The target was the TniQ protein from Cyanophyceae.

Target sequence: MSDTNDVQPWLFPVEPYEGESFSHFLGRFRRRNHLSPNTLGDLAGIGGVVARWERFHLNPFPTDQEFQALADVVGVDSLRLRAMLPPNGTGMKCDPIRLCGACYGEVPCHRRSWQYKSVWKCDKHQLKLISKCPNCRAKFKMPALWEFGCCHRCRLPFEAIAKYQKMA

Starting minibinder sequence: MSYRERLLSIVDRLAEIAEREGIPNVAGIPEARALAEEAVELILANKRRYPSKSALMGKAYAIADYLKEKGLDIQEMVDELERRL

This is the structural model for those sequences.
Amino acid sequence: MSDTNDVQPWLFPVEPYEGESFSHFLGRFRRRNHLSPNTLGDLAGIGGVVARWERFHLNPFPTDQEFQALADVVGVDSLRLRAMLPPNGTGMKCDPIRLCGACYGEVPCHRRSWQYKSVWKCDKHQLKLISKCPNCRAKFKMPALWEFGCCHRCRLPFEAIAKYQKMA
Amino acid sequence: MSYRERLLSIVDRLAEIAEREGIPNVAGIPEARALAEEAVELILANKRRYPSKSALMGKAYAIADYLKEKGLDIQEMVDELERRL
Repeated sequence: MSDTNDVQPWLFPVEPYEGESFSHFLGRFRRRNHLSPNTLGDLAGIGGVVARWERFHLNPFPTDQEFQALADVVGVDSLRLRAMLPPNGTGMKCDPIRLCGACYGEVPCHRRSWQYKSVWKCDKHQLKLISKCPNCRAKFKMPALWEFGCCHRCRLPFEAIAKYQKMA
Repeated sequence: MSYRERLLSIVDRLAEIAEREGIPNVAGIPEARALAEEAVELILANKRRYPSKSALMGKAYAIADYLKEKGLDIQEMVDELERRL
């Protein structure tokens, strides 16, 4: 039925990066489509949970119904969307936000594993994750807000942070 | 044709014109202006599909950004939508 396919008008799609965190993806999608978290939630019929998810506040965990509704709106297969959430039983840090500048230079996204309690380094580059800008010492904002890929205070590009990270 | 399909068709045609002509806005191309006006009317006729004015304007802004990437400025369409909501 054409009305069923038109219930949610498309939004411009955003392709998830491999390993991208839910927060970072949601921010990219919302900016591409000029949506607030609450407006995205309203379009999906799931209320105000999107803002909470962007902050890594995943308790209660997204229900299957909530997640499928979001997947339908954003136009991403639900399994790919689920890959941005932590595996069951994985301890997460909501704060501080951490990054590897070398990884960011290769693929410009925040990775979900950088927020795991058990993870303290980037395995690919063997660099310790960093939680504050090395130039100005500001804490990094939540990944949903990483519009320009740089420190919000001093504008140091995240990829440039790699040279300041200590070897693991 | 569904609302989504009709709107995407108009946007694709505008993108083709933008790539062909390379001008900064719709005012100088009658076909592009007619298409932009058609898009405005189509969106307004379907405004009940959106939960709020902000959701509808978000769609318009996303279209405007896309076409601007192609070299076509449709700010007049965005402004007209806002006025008529």

Every structure and binding outcome came from prediction, not measurement.

Round 1 combined p.Leu8Ser and p.Gly58Ser in the binder. Leu8, in helix 1, had rested against target Trp10, while Gly58, in helix 3, had grazed target Asn33 and His34. The variant was predicted to bind worse than the starting sequence, which remained the working design. It could not be placed reliably on the target. Loss of nonpolar cover for the tryptophan was a possible cause, although this round did not separate the substitutions.

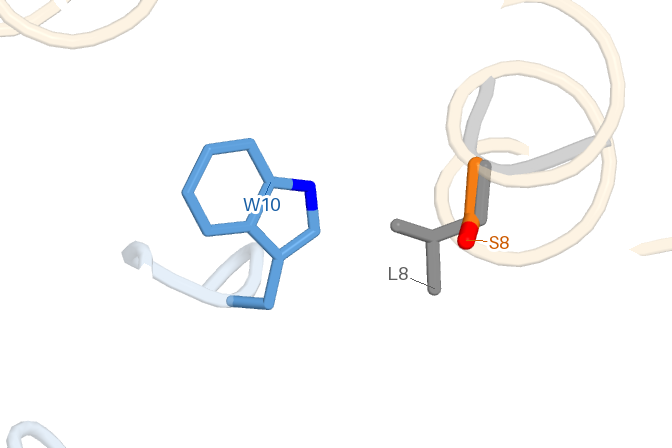
Binder p.Leu8Ser is overlaid on the earlier pose beside target Trp10, with the old side chain gray, the new one orange and the target blue. Each close-up shows one of several predicted models, with close polar atoms joined by dashes; some don't hold up in repeat predictions, and the text doesn't count them.

Round 2 introduced p.Ala62Leu and p.Ile63Phe in helix 3, where Ala62 had contacted target Phe12 and Asn33, and Ile63 target Trp10 and Phe12. The predicted binding outlook was negative, and the pair was dropped. No dependable pose emerged. Both side chains had grown while staying hydrophobic, which suggested crowding.

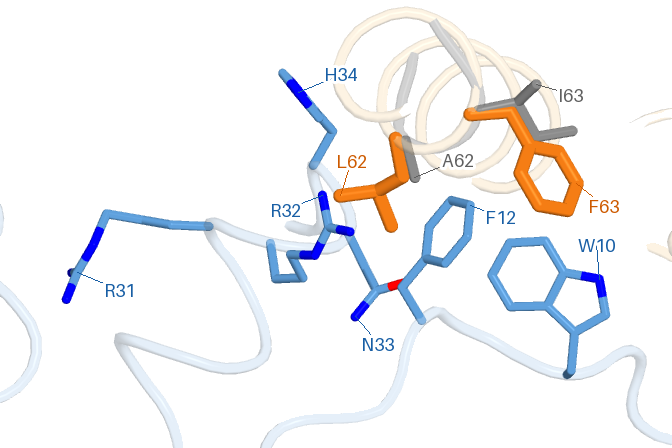
Binder p.Ala62Leu and p.Ile63Phe are overlaid on the earlier pose near target Trp10, Phe12 and Asn33.

Round 3 tested p.Arg49Ser and p.Tyr50His. Binder Arg49, in helix 2, had hydrogen-bonded to the backbone of target Asp6, and Tyr50, in the following loop, had lain against target Pro9. Predicted binding weakened relative to the working design, which was retained. The new contacts were uncertain, but the shorter side chains may have fallen short of the target's N-terminal segment.

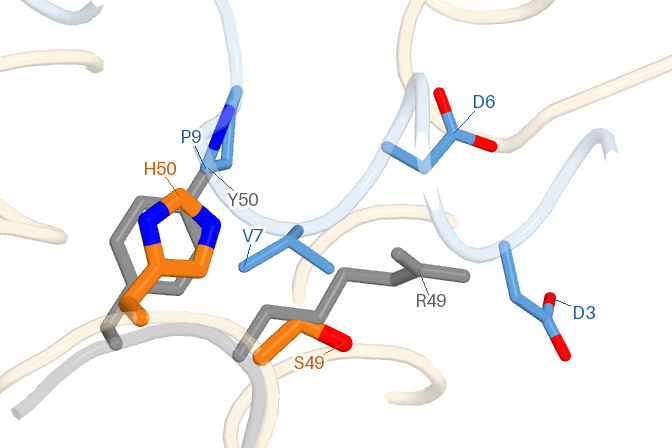
Binder p.Arg49Ser and p.Tyr50His are overlaid on the earlier pose near target Asp6, Val7 and Pro9.

Round 4 applied p.Ala62Phe and p.Ile63Met to the binder pair that met target Trp10, Phe12 and Asn33. The substitutions were predicted to destabilize the complex and were discarded. No reliable arrangement was found. Methionine is flexible, but a phenyl ring needs far more room than alanine's methyl group, so excess bulk was again plausible.

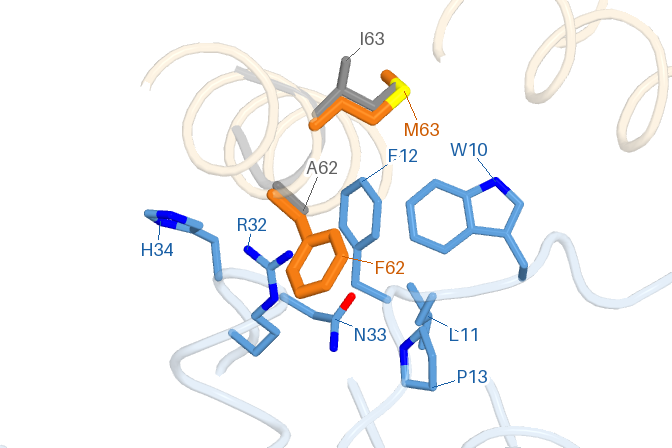
Binder p.Ala62Phe and p.Ile63Met are overlaid on the earlier pose near target Trp10, Phe12 and Asn33.

Round 5 made p.Leu8Ser alone, replacing the leucine beside target Trp10. Modelled binding was worse than that of the working design, so leucine stayed. The pose was unresolved, but this substitution was enough to cause a loss in the starting background, probably because a small polar residue could not replace leucine's packing on the indole ring.

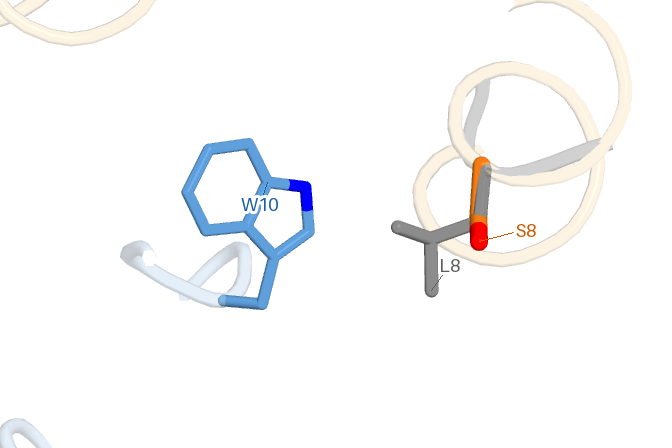
Binder p.Leu8Ser is overlaid on the earlier pose beside target Trp10.

Round 6 paired p.Ser2Phe with p.Gly58Ser. Binder Ser2, in helix 1, had made no consistent contact, and Gly58 had only brushed target Asn33 and His34. The computed outlook was positive, and this variant became the working design. Phe2 also lacked a steady partner, whereas Ser58 hydrogen-bonded to the backbone of target His34 and packed against His34 and Leu35. The pose shifted, bringing binder Arg4 onto target Gln8 and binder Ile63 onto target Leu11. Binder Arg4 and Leu8 lost their packing with target Trp10, and binder Arg49 its bond to target Asp6. Serine's new hydrogen bond offered a plausible explanation, although neither substitution was tested alone.

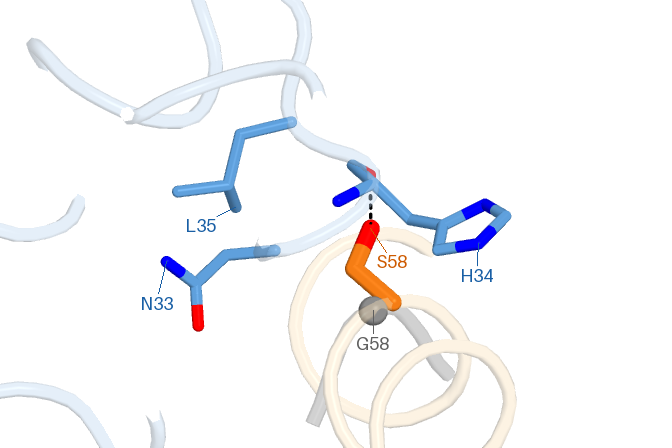
Binder p.Gly58Ser is shown with target Asn33, His34 and Leu35.

Round 7 introduced p.Arg4Lys in helix 1 and p.Glu69Gln in helix 3. Arg4 had leaned on target Gln8, and Glu69 had made marginal contact with target Arg32. Predicted binding was greatly weakened, and neither was kept. No trustworthy pose resulted. Losing arginine's broad guanidinium group, or the negative charge near target Arg32, could have contributed.

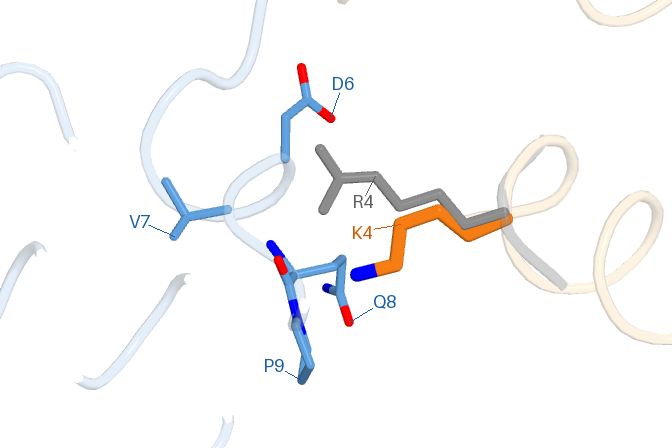
Binder p.Arg4Lys is overlaid on the earlier pose near target Asp6, Val7, Gln8 and Pro9.

Round 8 combined p.Leu8Ile and p.Ala55Asp. Binder Leu8 now lay against target Leu11, and Ala55, in helix 3, skimmed target Trp10, Thr39 and Leu43. The pair was predicted to destabilize the complex severely and was rejected. Its contacts could not be assigned. A carboxylate may have been costly beside that largely nonpolar patch, and isoleucine's branching may have fitted poorly.

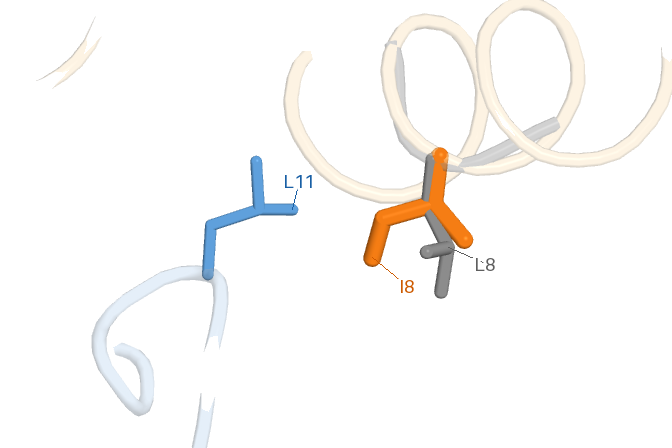
Binder p.Leu8Ile is overlaid on the earlier pose beside target Leu11.

Round 9 tested p.Asp65Ser in helix 3, where the aspartate had both hydrogen-bonded to and packed against target His34. Predicted binding was about equivalent to that of the working design, which stayed in place. Ser65 kept the packing without the bond, and binder Ser58 lost its packing on the same histidine. The negative charge therefore seemed dispensable.

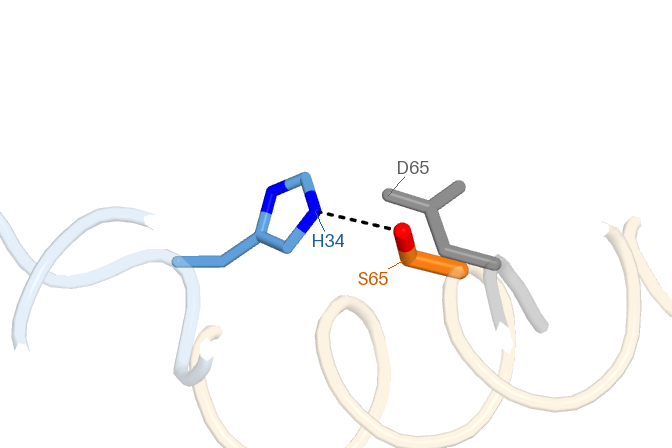
Binder p.Asp65Ser is shown with target His34.

Round 10 made p.Ala62Glu and p.Ile63Tyr. Binder Ala62 had sat against target Phe12 and Asn33, and Ile63 against target Leu11 and Phe12. The modelled outlook was strongly negative, and both were dropped. The binder found no convincing placement, possibly because larger, more polar side chains were hard to bury around target Phe12.

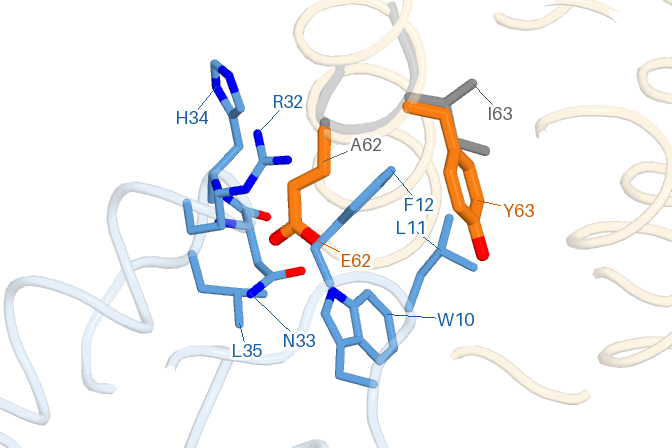
Binder p.Ala62Glu and p.Ile63Tyr are overlaid on the earlier pose near target Leu11, Phe12 and Asn33.

Round 11 brought p.Ser54Gly and p.Tyr61Glu into helix 3. Ser54 had lightly touched target Thr39, and Tyr61 had packed against target His34. Computed binding fell sharply relative to the working design, which was kept. The pose was uncertain. Glutamate removed an aromatic partner for the histidine and glycine tends to loosen helices, so either could have been responsible.

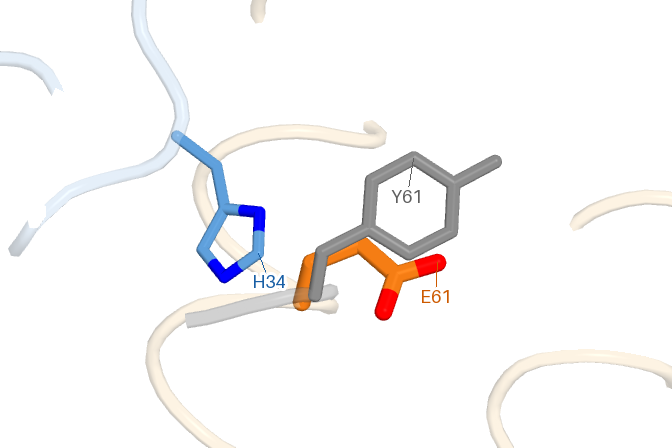
Binder p.Tyr61Glu is shown with target His34.

Round 12 combined p.Leu8Tyr and p.Ala62Val. The leucine had contacted target Leu11, and the alanine target Phe12 and Asn33. A large destabilization of the complex was predicted, and the variant was set aside. No reliable contacts were obtained. Even valine may have been too bulky at binder position 62, although the accompanying tyrosine could equally have disturbed the fit.

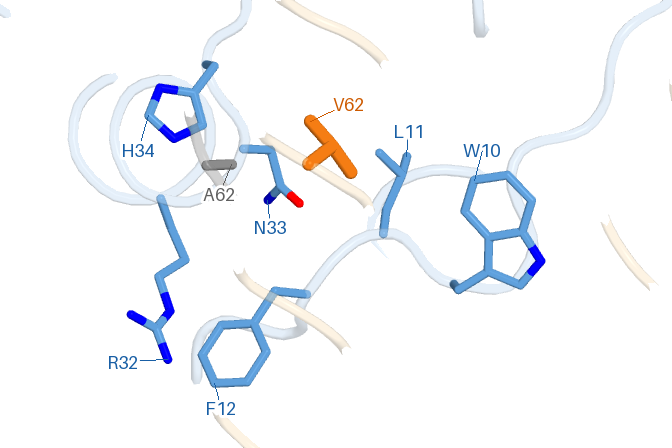
Binder p.Ala62Val is shown with target residues including Phe12, Asn33 and His34.

Round 13 joined p.Lys59Pro to p.Asp65Ser. Binder Lys59, in helix 3, had rested on target Trp10, while Asp65 had packed and hydrogen-bonded with target His34. The variant was predicted to bind far better than the working design and replaced it. Pro59 retained the tryptophan contact, and Ser65 hydrogen-bonded to the histidine. In a shifted pose, binder Phe2 met target Asp6, and binder Tyr3 met target Pro9 and Trp10. Binder Ser58 lost its bond and packing with target His34, and binder Ala62 left target Asn33. Because p.Asp65Ser alone had been neutral, the gain pointed to proline, by itself or together with the serine. Proline usually disrupts helices, but here its rigid ring may have reshaped the surface around the tryptophan favorably.

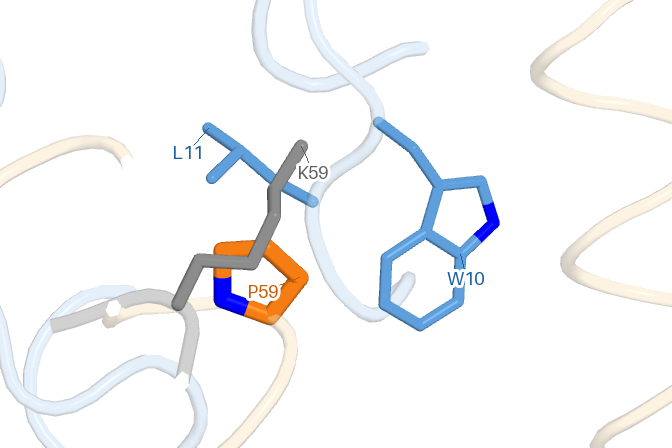
Binder p.Lys59Pro is shown with target Trp10 and Leu11.

Round 14 returned to p.Leu8Ser, with the leucine in glancing contact with target Trp10. The predicted outlook was positive, and the substitution was carried forward. Ser8 hydrogen-bonded to that tryptophan, while binder Phe2 lost contact with target Asp6 and binder Arg4 lost a bond to the backbone of target Val73. The reversal from round 5 probably reflected the intervening pose shifts, which left little leucine packing to lose and put a hydroxyl within bonding reach.

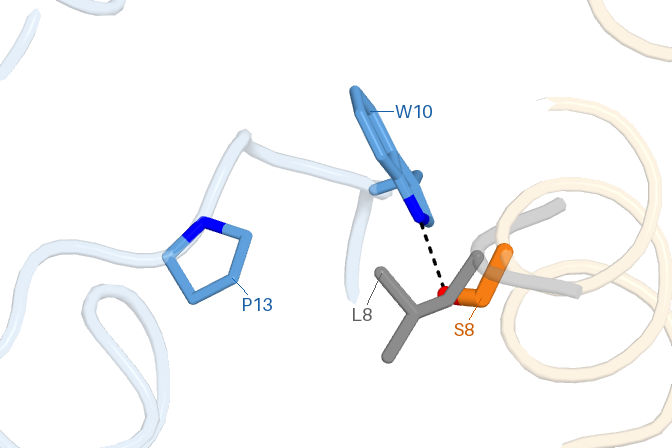
Binder p.Leu8Ser is shown with target Trp10 and Pro13.

Round 15 tested p.Tyr50His alone. The loop tyrosine had packed against target Pro9 and hydrogen-bonded to the backbone of target Trp10. Predicted binding was much weaker than that of the working design, so tyrosine was retained. No dependable pose emerged. Histidine's smaller ring probably could not both cover the proline and reach as far as the tyrosine hydroxyl.

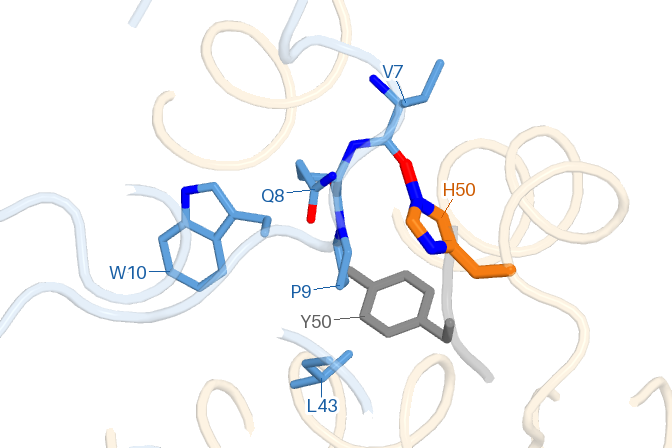
Binder p.Tyr50His is overlaid on the earlier pose near target Pro9, Trp10 and Leu43.

Round 16 introduced p.Ser58Gln and p.Tyr66Asn in helix 3. Ser58 had bonded to the backbone of target Asn33 and touched target Leu35, while Tyr66 had lain against target Phe12. The pair was predicted to destabilize the complex greatly and was not adopted. Its placement was unresolved. Glutamine may have been too long for serine's site, and asparagine was probably a poor replacement for aromatic packing.

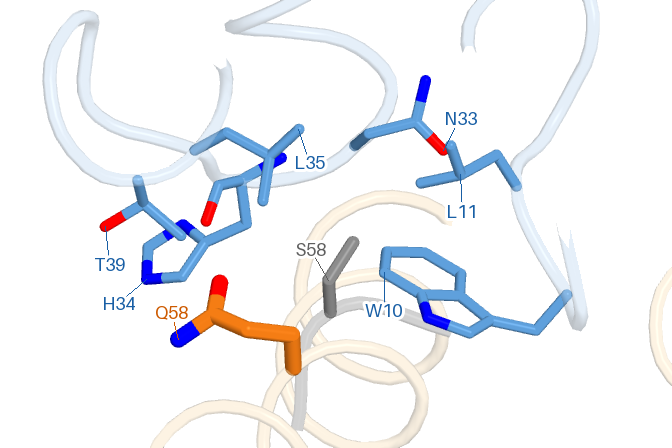
Binder p.Ser58Gln is overlaid on the earlier pose near target Asn33, His34 and Leu35.

The best design came from round 14 and carried p.Ser2Phe, p.Leu8Ser, p.Gly58Ser, p.Lys59Pro and p.Asp65Ser. Its interface was modelled with confidence, and its predicted binding far exceeded that of the starting minibinder.

Final sequence: MFYRERLSSIVDRLAEIAEREGIPNVAGIPEARALAEEAVELILANKRRYPSKSALMSPAYAIASYLKEKGLDIQEMVDELERRL

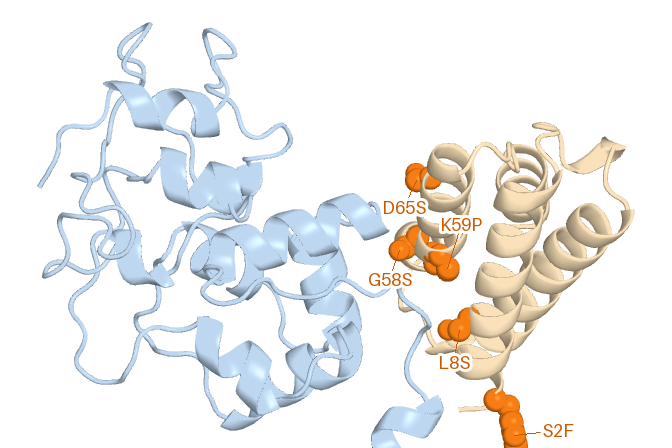
The whole final complex is shown with the target pale blue, the binder pale orange and the substituted side chains as orange spheres.

Overall, the predictions favored a binder that surrounded target Trp10. Binder Tyr3, Arg4, Leu7, Val11, Pro59 and Ile63 packed around it, and Ser8 added a hydrogen bond, although serine helped only in the later pose. Binder Tyr50 and Arg49 supplied long side chains that bonded to the backbone of the same target segment. Along helix 3, the favored arrangement placed aromatic Tyr61 and Tyr66 against target His34 and Phe12, respectively, and small Ala62 against Phe12. Binder Ser58 and Ser65 offered short hydrogen-bonding groups to target Asn33 and His34, acidic Glu69 formed a salt bridge with target Arg32, and nonpolar Pro51 and Ala55 covered target Leu43.

The predictions disfavored histidine at binder position 50. On the less certain evidence of paired substitutions, they also argued against enlarging binder positions 58, 62 and 63, placing acids at 55, 61 or 62, shortening Arg4 or Arg49, neutralizing Glu69, and removing the aromatic ring at 66.